The target is acetyl-CoA carboxylase from Lactobacillus paracollinoides, and the sequence used here may be just one domain of it.

Target sequence: MTKDVQLILERLQPFFKQRSQTRYWLQITDNHYGQTYNVFFNYQRKWHRLKSQPLHTLNTYNLADLEAIVTELQTLTKLTIDYVGFGEQVWPNRQQRIQRKPHGYE

The site is a set of beta strands and their adjoining loops. A 91-residue minibinder lays its second helix across these strands, reaches one loop with its first helix, and pairs its first strand with a target strand through backbone hydrogen bonds.

Starting binder: SKEEEKIYKELKKELKKLVEKLLKDGNSKEEIITFLKSYIYNFAEKHGLPAVISQEDSKDGTVKLYVGDEDNEEEEINEEDYHVTLTVNFN

A model of the two together, with the target as the first chain:
């Protein structure tokens, strides 16, 4: 398990609690202004405000490294991952556009 | 603590500058909010401070971000309970 994935999963555990009528997802940001990839745990209880819990900033700003991390993370959690700030970028190994989460939550 | 208060005051000052830059650069609403959250996290991590972020979207096109220690989601927002409150107007 990579260090980045280990830290994400360890930091996720205290915040992943049973809450009624609550949606959970991971969000990964390509922060061009800080040149970082940031990982958040987002949760929103019905009728309440969206909460964003920061989990991790990747140790590198390299898309292939992020792709490997995401690939591993997806084998270890069923949480949906939302991507913001990636524009028209393409996963270097998968050769697929980095997908923004569909609006199934509107 | 007084030292923490000064740190959060500095954060708010920097966030206001960043909002202006993000708007000027033509980012979408979602991108602006997300980049602000990333800045808040990077700043808080640097100082070893907690930064749970609550987001309130209003019908008038404003978004409020509240930076706090942990979860007060069951009550009405009392801004005094948060370290930083930032309002962004997208009208």
């Amino acid at each position: 398990m990579t260090k980045d994935v280990q830290l994400i999963l360890e930091r996720l555990q205290p915040f992943f609690k049973q809450r009624s009528q609550t949606r959970y997802w991971l969000q990964i940001t390509d922060n061009h202004y800080g040149q970082t990839y940031n990982v958040f745990f987002n949760y929103q209880r019905k009728w309440h405000r969206l909460k964003s819990q920061p989990l991790h900033t990747l140790n590198t700003y390299n898309l292939a490294d992020l792709e490997a991390i995401v690939t591993e993370l997806q084998t270890l959690t069923k949480l949906t991952i939302d991507y913001v700030g990636f524009g028209e970028q393409v996963w270097p190994n998968r050769q697929q556009r980095i997908q923004r989460k569909p609006h199934g939550y509107e | 603590s007084k030292e923490e208060e000064k740190i959060y005051k500095e954060l708010k000052k920097e966030l206001k500058k960043l909002v202006e830059k993000l708007l000027k650069d033509g980012n979408s609403k979602e991108e602006i909010i997300t980049f602000l959250k990333s800045y808040i996290y990077n700043f808080a991590e640097k100082h070893g401070l907690p930064a749970v972020i609550s987001q309130e979207d209003s019908k008038d096109g404003t978004v409020k971000l509240y930076v706090g220690d942990e979860d007060n989601e069951e009550e009405e927002i009392n801004e005094e309970d948060y370290h930083v409150t930032l309002t962004v107007n997208f009208n």

All structures and binding effects here are predictions from modelled interfaces, not measurements. Each variant is compared with the parent sequence, the best design up to that point, and its substitutions are kept only if it ranks better. Substituted positions always belong to the binder, and target residues are labelled as such.

The first variant changes D to W at position 71, a loop residue that forms a salt bridge with target K51. Predicted affinity is about the same. The tryptophan rests against target F15, F41, Y43, K51 and Q53, so the added packing may simply offset the lost charge pair.

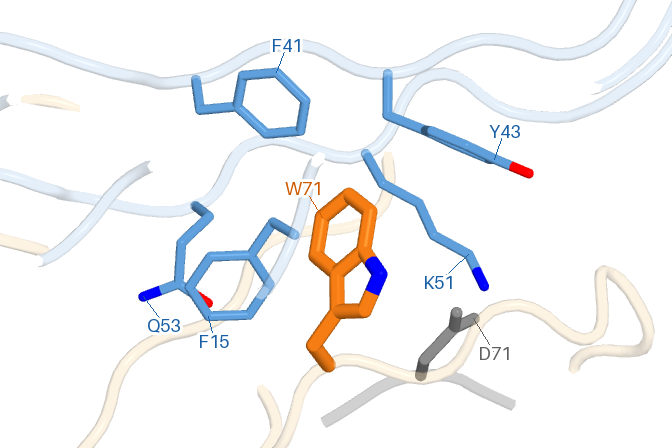
D to W at position 71 beside target F15, Y43 and K51, with the old side chain gray, the new one orange and target residues blue. Only one of the repeated predictions is pictured each time, with dashes for its possible hydrogen bonds; a bond that most other predictions lack is treated as absent in the text.

Next, K to L at position 37 comes with Q to L at position 55. On the second helix, K37 lies against target F40 and hydrogen bonds to target S52, while Q55 pairs its backbone with target L50. The predicted loss is large. Both leucines keep the packing and the strand pairing holds, but the bond to target S52 disappears. That may matter, although this variant cannot separate the two substitutions.

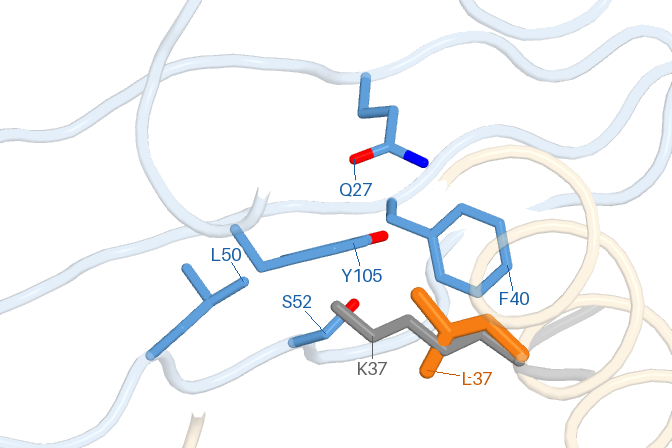
K to L at position 37, with target F40, L50 and S52.

E to R at position 74 reverses the charge of a loop residue that has no consistent target contact. The variant ranks about level with the parent sequence. R74 gains a backbone hydrogen bond to target R49, which apparently adds little.

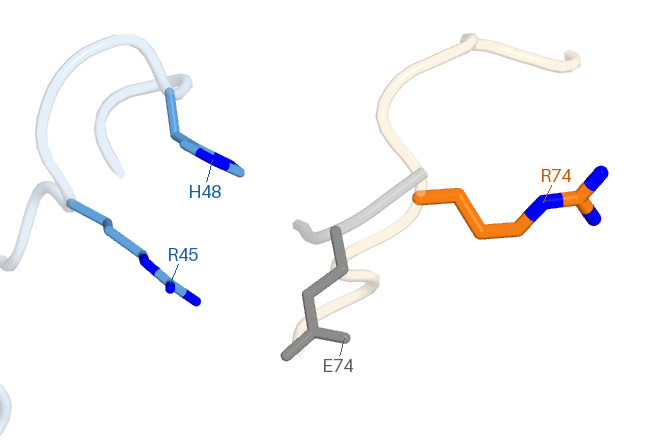
E to R at position 74, near target R45 and H48.

F to W at position 35 enlarges a ring on the second helix that sits among target T29, N31, Y33 and G85. Predicted affinity is lower. Tryptophan hydrogen bonds to the backbone of target D30 and touches target N31, H32 and Y33, but leaves target T29 and G85. The fit of the smaller ring seems to be worth more than the new bond.

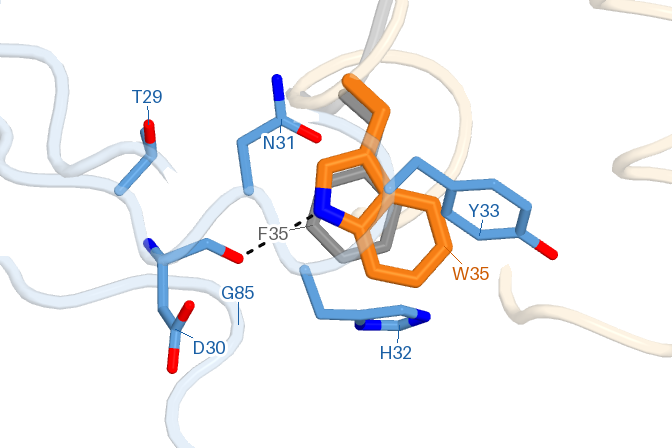
F to W at position 35, among target T29 through Y33 and G85.

On the same helix, E to Y at position 31 is paired with T to M at position 34. E31 only grazes target V84 and G85, and T34 touches target T29 and V84. This variant ranks far worse. M34 keeps those partners and Y31 reaches target H32, Y33 and G85, but binder F35 loses target T29 and G85, and binder E30 loses its salt bridge to target R100. The larger side chains may together crowd F35 out of place.

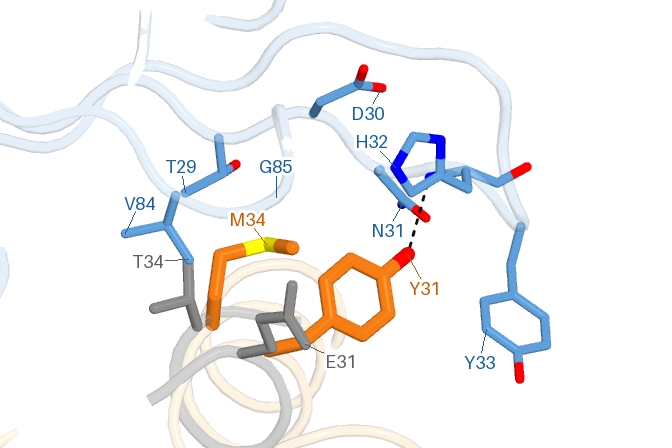
E to Y at position 31 and T to M at position 34, with target T29, H32, Y33, V84 and G85.

Another variant combines K to M at position 37 with E to D at position 56. K37 contacts target F40 and S52, and E56, on the strand, forms a salt bridge with target R49. The result is a predicted loss. Methionine retains only target F40, and the shorter aspartate touches target R49 without the salt bridge. Either missing polar interaction could be responsible.

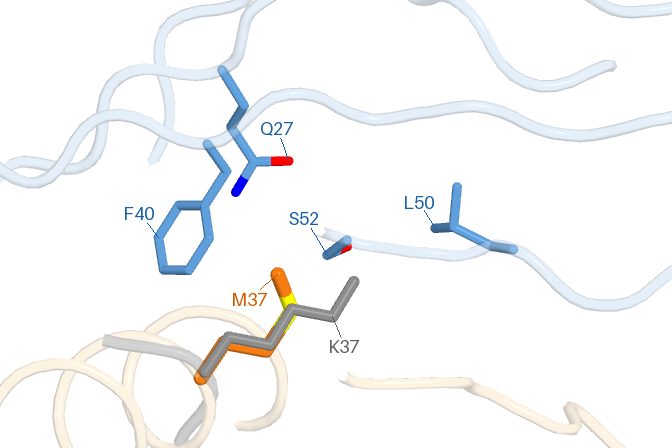
K to M at position 37, near target Q27, F40 and S52.

K to Y at position 37 is a single substitution of the lysine that meets target F40 and S52. Predicted affinity is much lower. The ring touches both but makes no hydrogen bond to the serine, and binder K21 and D25 lose contact with target Y33. Leucine, methionine and tyrosine all give up the serine bond, suggesting that this spot suits lysine's slender chain and charged tip.

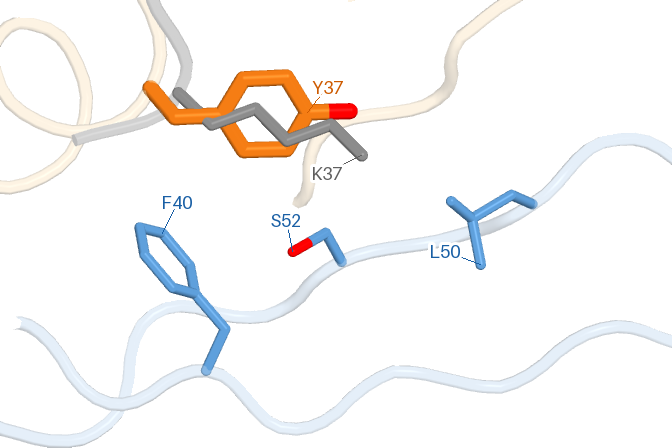
K to Y at position 37, beside target F40, L50 and S52.

F to Y at position 35 accompanies Q to I at position 55. F35 contacts target T29, N31, Y33 and G85, and Q55 lies alongside target L50. The pair ranks worse. Isoleucine preserves the strand contacts, whereas tyrosine keeps only target N31 and Y33, and binder N42 loses its bond to target N38. The added hydroxyl may fit poorly, but the isoleucine could also contribute.

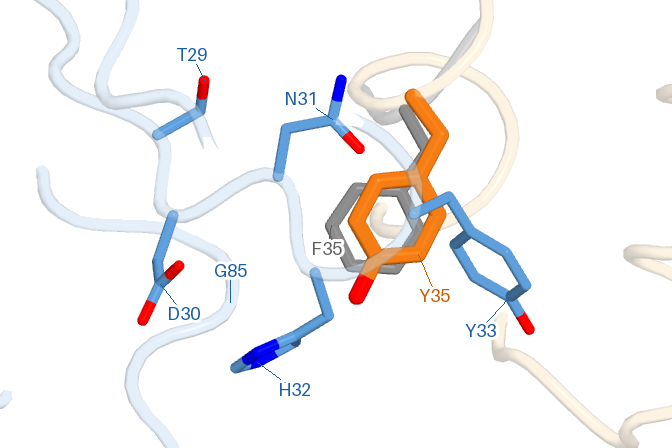
F to Y at position 35, with target T29, N31, Y33 and G85.

Q to F at position 55 changes only the strand residue paired with target L50. There is a predicted loss. The backbone bond and packing both persist. Elsewhere, binder F35 loses target T29, while binder K37 and S38 gain hydrogen bonds to target Q27 and T29, respectively. These contacts offer no clear explanation.

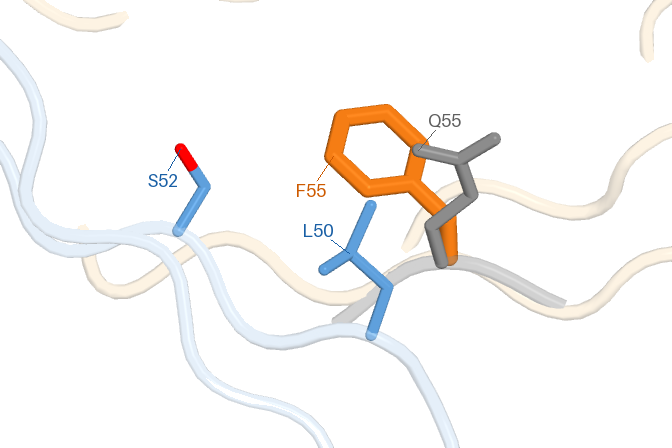
Q to F at position 55, next to target L50 and S52.

Y to F at position 41 removes a hydroxyl from the second helix. Y41 lies against target N38, F40, P54, H56 and T57 and hydrogen bonds to the backbone of target H56. Predicted affinity is higher, and this becomes the parent sequence. Phenylalanine gives up the bond and trades target T57 for L55. A partly buried hydroxyl must shed water, and its hydrogen bond may not repay that cost here.

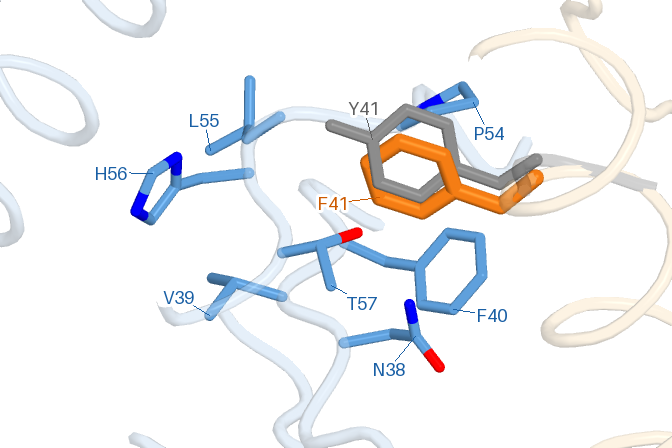
Y to F at position 41, among target N38, F40 and P54 through T57.

D to I at position 25 is joined by E to W at position 45. D25, on the first helix, hydrogen bonds to target Y33, and E45, on the second, to target T57. A large predicted loss follows. Isoleucine finds no lasting contact, tryptophan lies against target R11 instead, and binder F35 and F41 each lose some earlier partners. Removing the polar anchors plausibly unsettles the helices, though the share of each substitution is unknown.

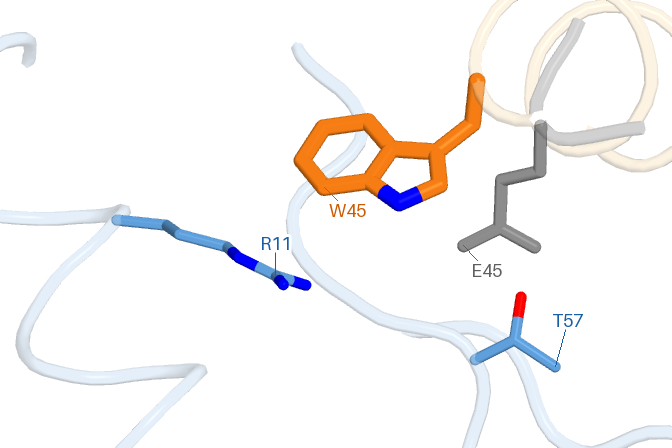
E to W at position 45, with target R11 and T57.

S to I at position 54 replaces a strand residue that touches and hydrogen bonds to target K51. The variant ranks better and is carried forward. Isoleucine settles against target R49, while binder E73 and E74 lose polar contacts with target R45 and R49. Beta-branched side chains favor strands, and this one may also cover the nonpolar stem of the arginine.

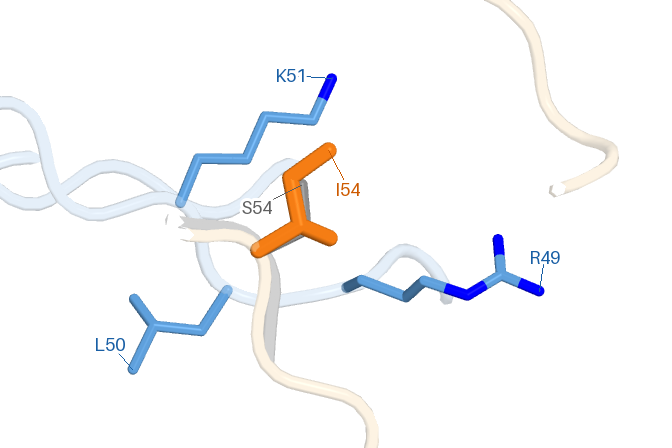
S to I at position 54, alongside target R49, L50 and K51.

K to L at position 21 alters a first-helix residue that leans on target Y33. Predicted affinity is essentially unchanged. Leucine makes the same contact, which suggests that the carbon chain matters more here than the charge.

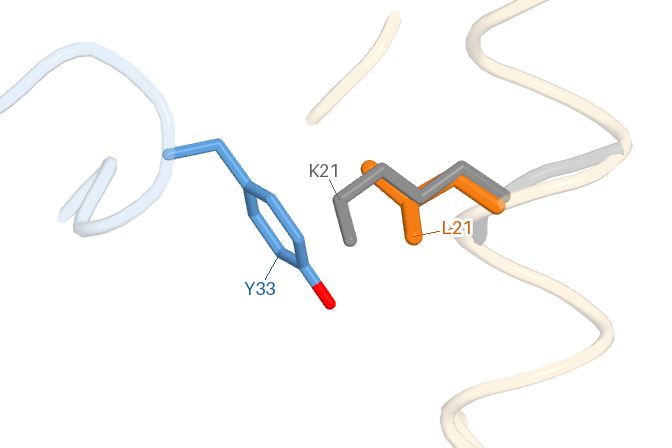
K to L at position 21, beside target Y33.

F to Y at position 41 restores the hydroxyl on the ring that meets target N38, F40, P54, L55 and H56. This ranks worse. The bond to the backbone of target H56 returns, and contact with target N38 is lost. The comparison now agrees in both directions, supporting the idea that this patch prefers a nonpolar side chain.

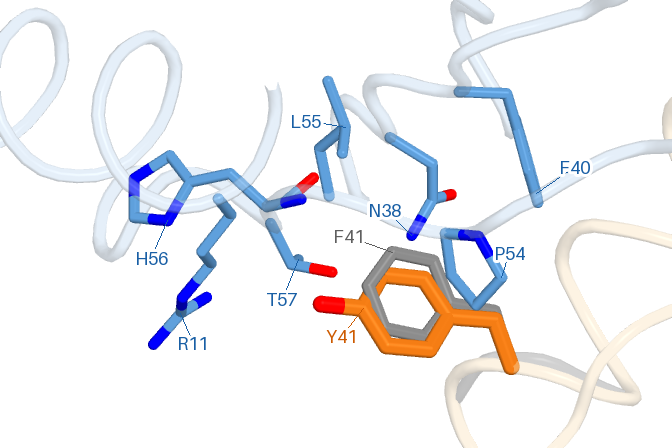
F to Y at position 41, with target N38, F40, P54 and H56.

T to G at position 34 comes with I to M at position 53. T34 touches target T29 and V84, and I53 pairs its backbone with target S52. Together they give a predicted gain, and both enter the parent sequence. Glycine hardly reaches the target. Methionine keeps the strand pairing and extends onto target F40 and P54, and binder V52 picks up target Q53. The flexible methionine may fill a gap, or glycine may relieve crowding, but neither is tested alone.

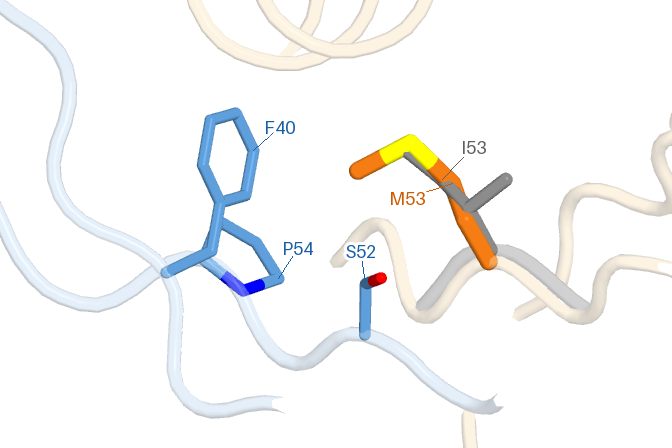
I to M at position 53, near target F40, S52 and P54.

E to H at position 30 replaces a second-helix residue that touches target V84 and sits near the like charge of target D82. The ranking scarcely moves. Histidine hydrogen bonds to target D82 and contacts target V84 and E106. Easing the repulsion looks helpful, so the contacts leave this result unexplained.

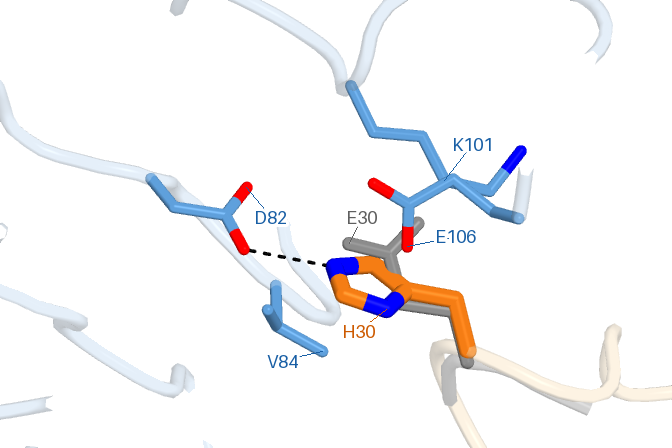
E to H at position 30, with target D82, V84 and E106.

F to T at position 35 and F to L at position 41 remove two rings together. F35 contacts target T29, N31, H32, Y33 and G85, and F41 covers the patch around target F40 and P54. Predicted affinity is lower. Leucine stays on its patch, but threonine only brushes target N31 and Y33, and binder N42 loses its bonds to target T36 and N38. Lost packing at position 35 is a plausible cause.

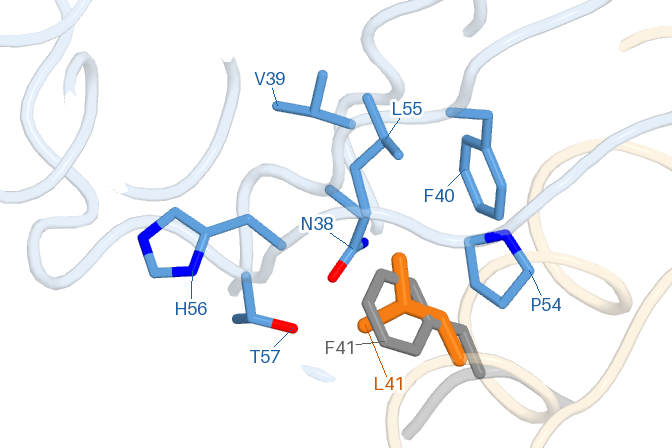
F to L at position 41 in the paired variant, with target F40, P54, H56 and T57.

F to L at position 41 is also made alone, replacing the ring against target N38, F40, P54, L55 and H56. It ranks about the same, so F41 stays. Leucine keeps all those partners except target L55. An aromatic ring therefore seems dispensable here, which points to the threonine as the main source of the preceding loss.

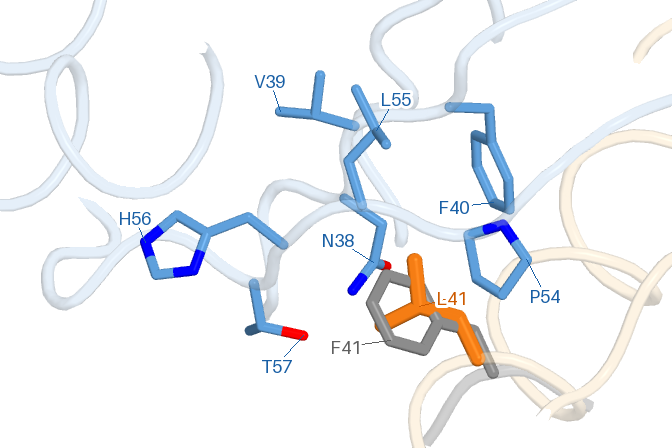
F to L at position 41 alone, among target N38, F40, P54 and H56.

The best design carries T to G at position 34, Y to F at position 41, I to M at position 53 and S to I at position 54. It ranks far better than the starting binder, and its interface is predicted with confidence.

Final binder: SKEEEKIYKELKKELKKLVEKLLKDGNSKEEIIGFLKSYIFNFAEKHGLPAVMIQEDSKDGTVKLYVGDEDNEEEEINEEDYHVTLTVNFN

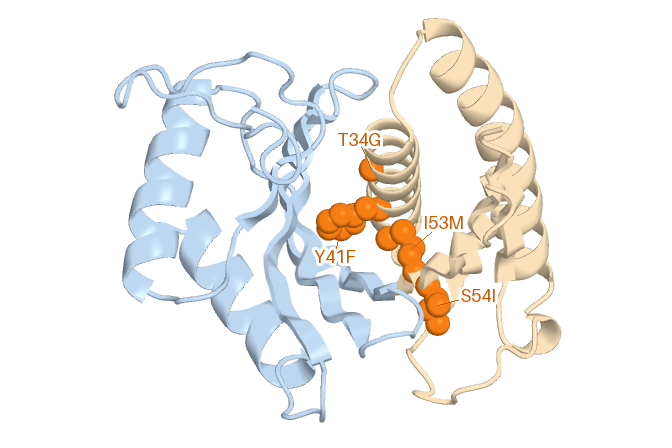
The final complex, with the target pale blue, the binder pale orange and side chains that differ from the start as orange spheres.

For this target, the predictions favor an interface carried by the binder's second helix and first strand. On the helix, they favor phenylalanine at position 35 against target T29, N31 and Y33, lysine at 37 to bond with target S52, and phenylalanine or leucine at 41 over target F40 and P54. On the strand, they favor backbone pairing with target L50 and S52, isoleucine at 54, glutamine at 55, and methionine at 53 when combined with glycine at helix position 34. Binder D25, E45 and E56 make polar contacts that seem worth keeping, although each is changed only alongside another residue.

The predictions argue against tryptophan, and probably tyrosine or threonine, at position 35, against nonpolar or aromatic replacements at 37, against tyrosine at 41, and against enlarging 31 and 34 together. Positions 21, 30, 71 and 74 tolerate the substitutions tried without a predicted gain, so extra contacts there appear to matter less than well-fitted side chains on the central helix and strand.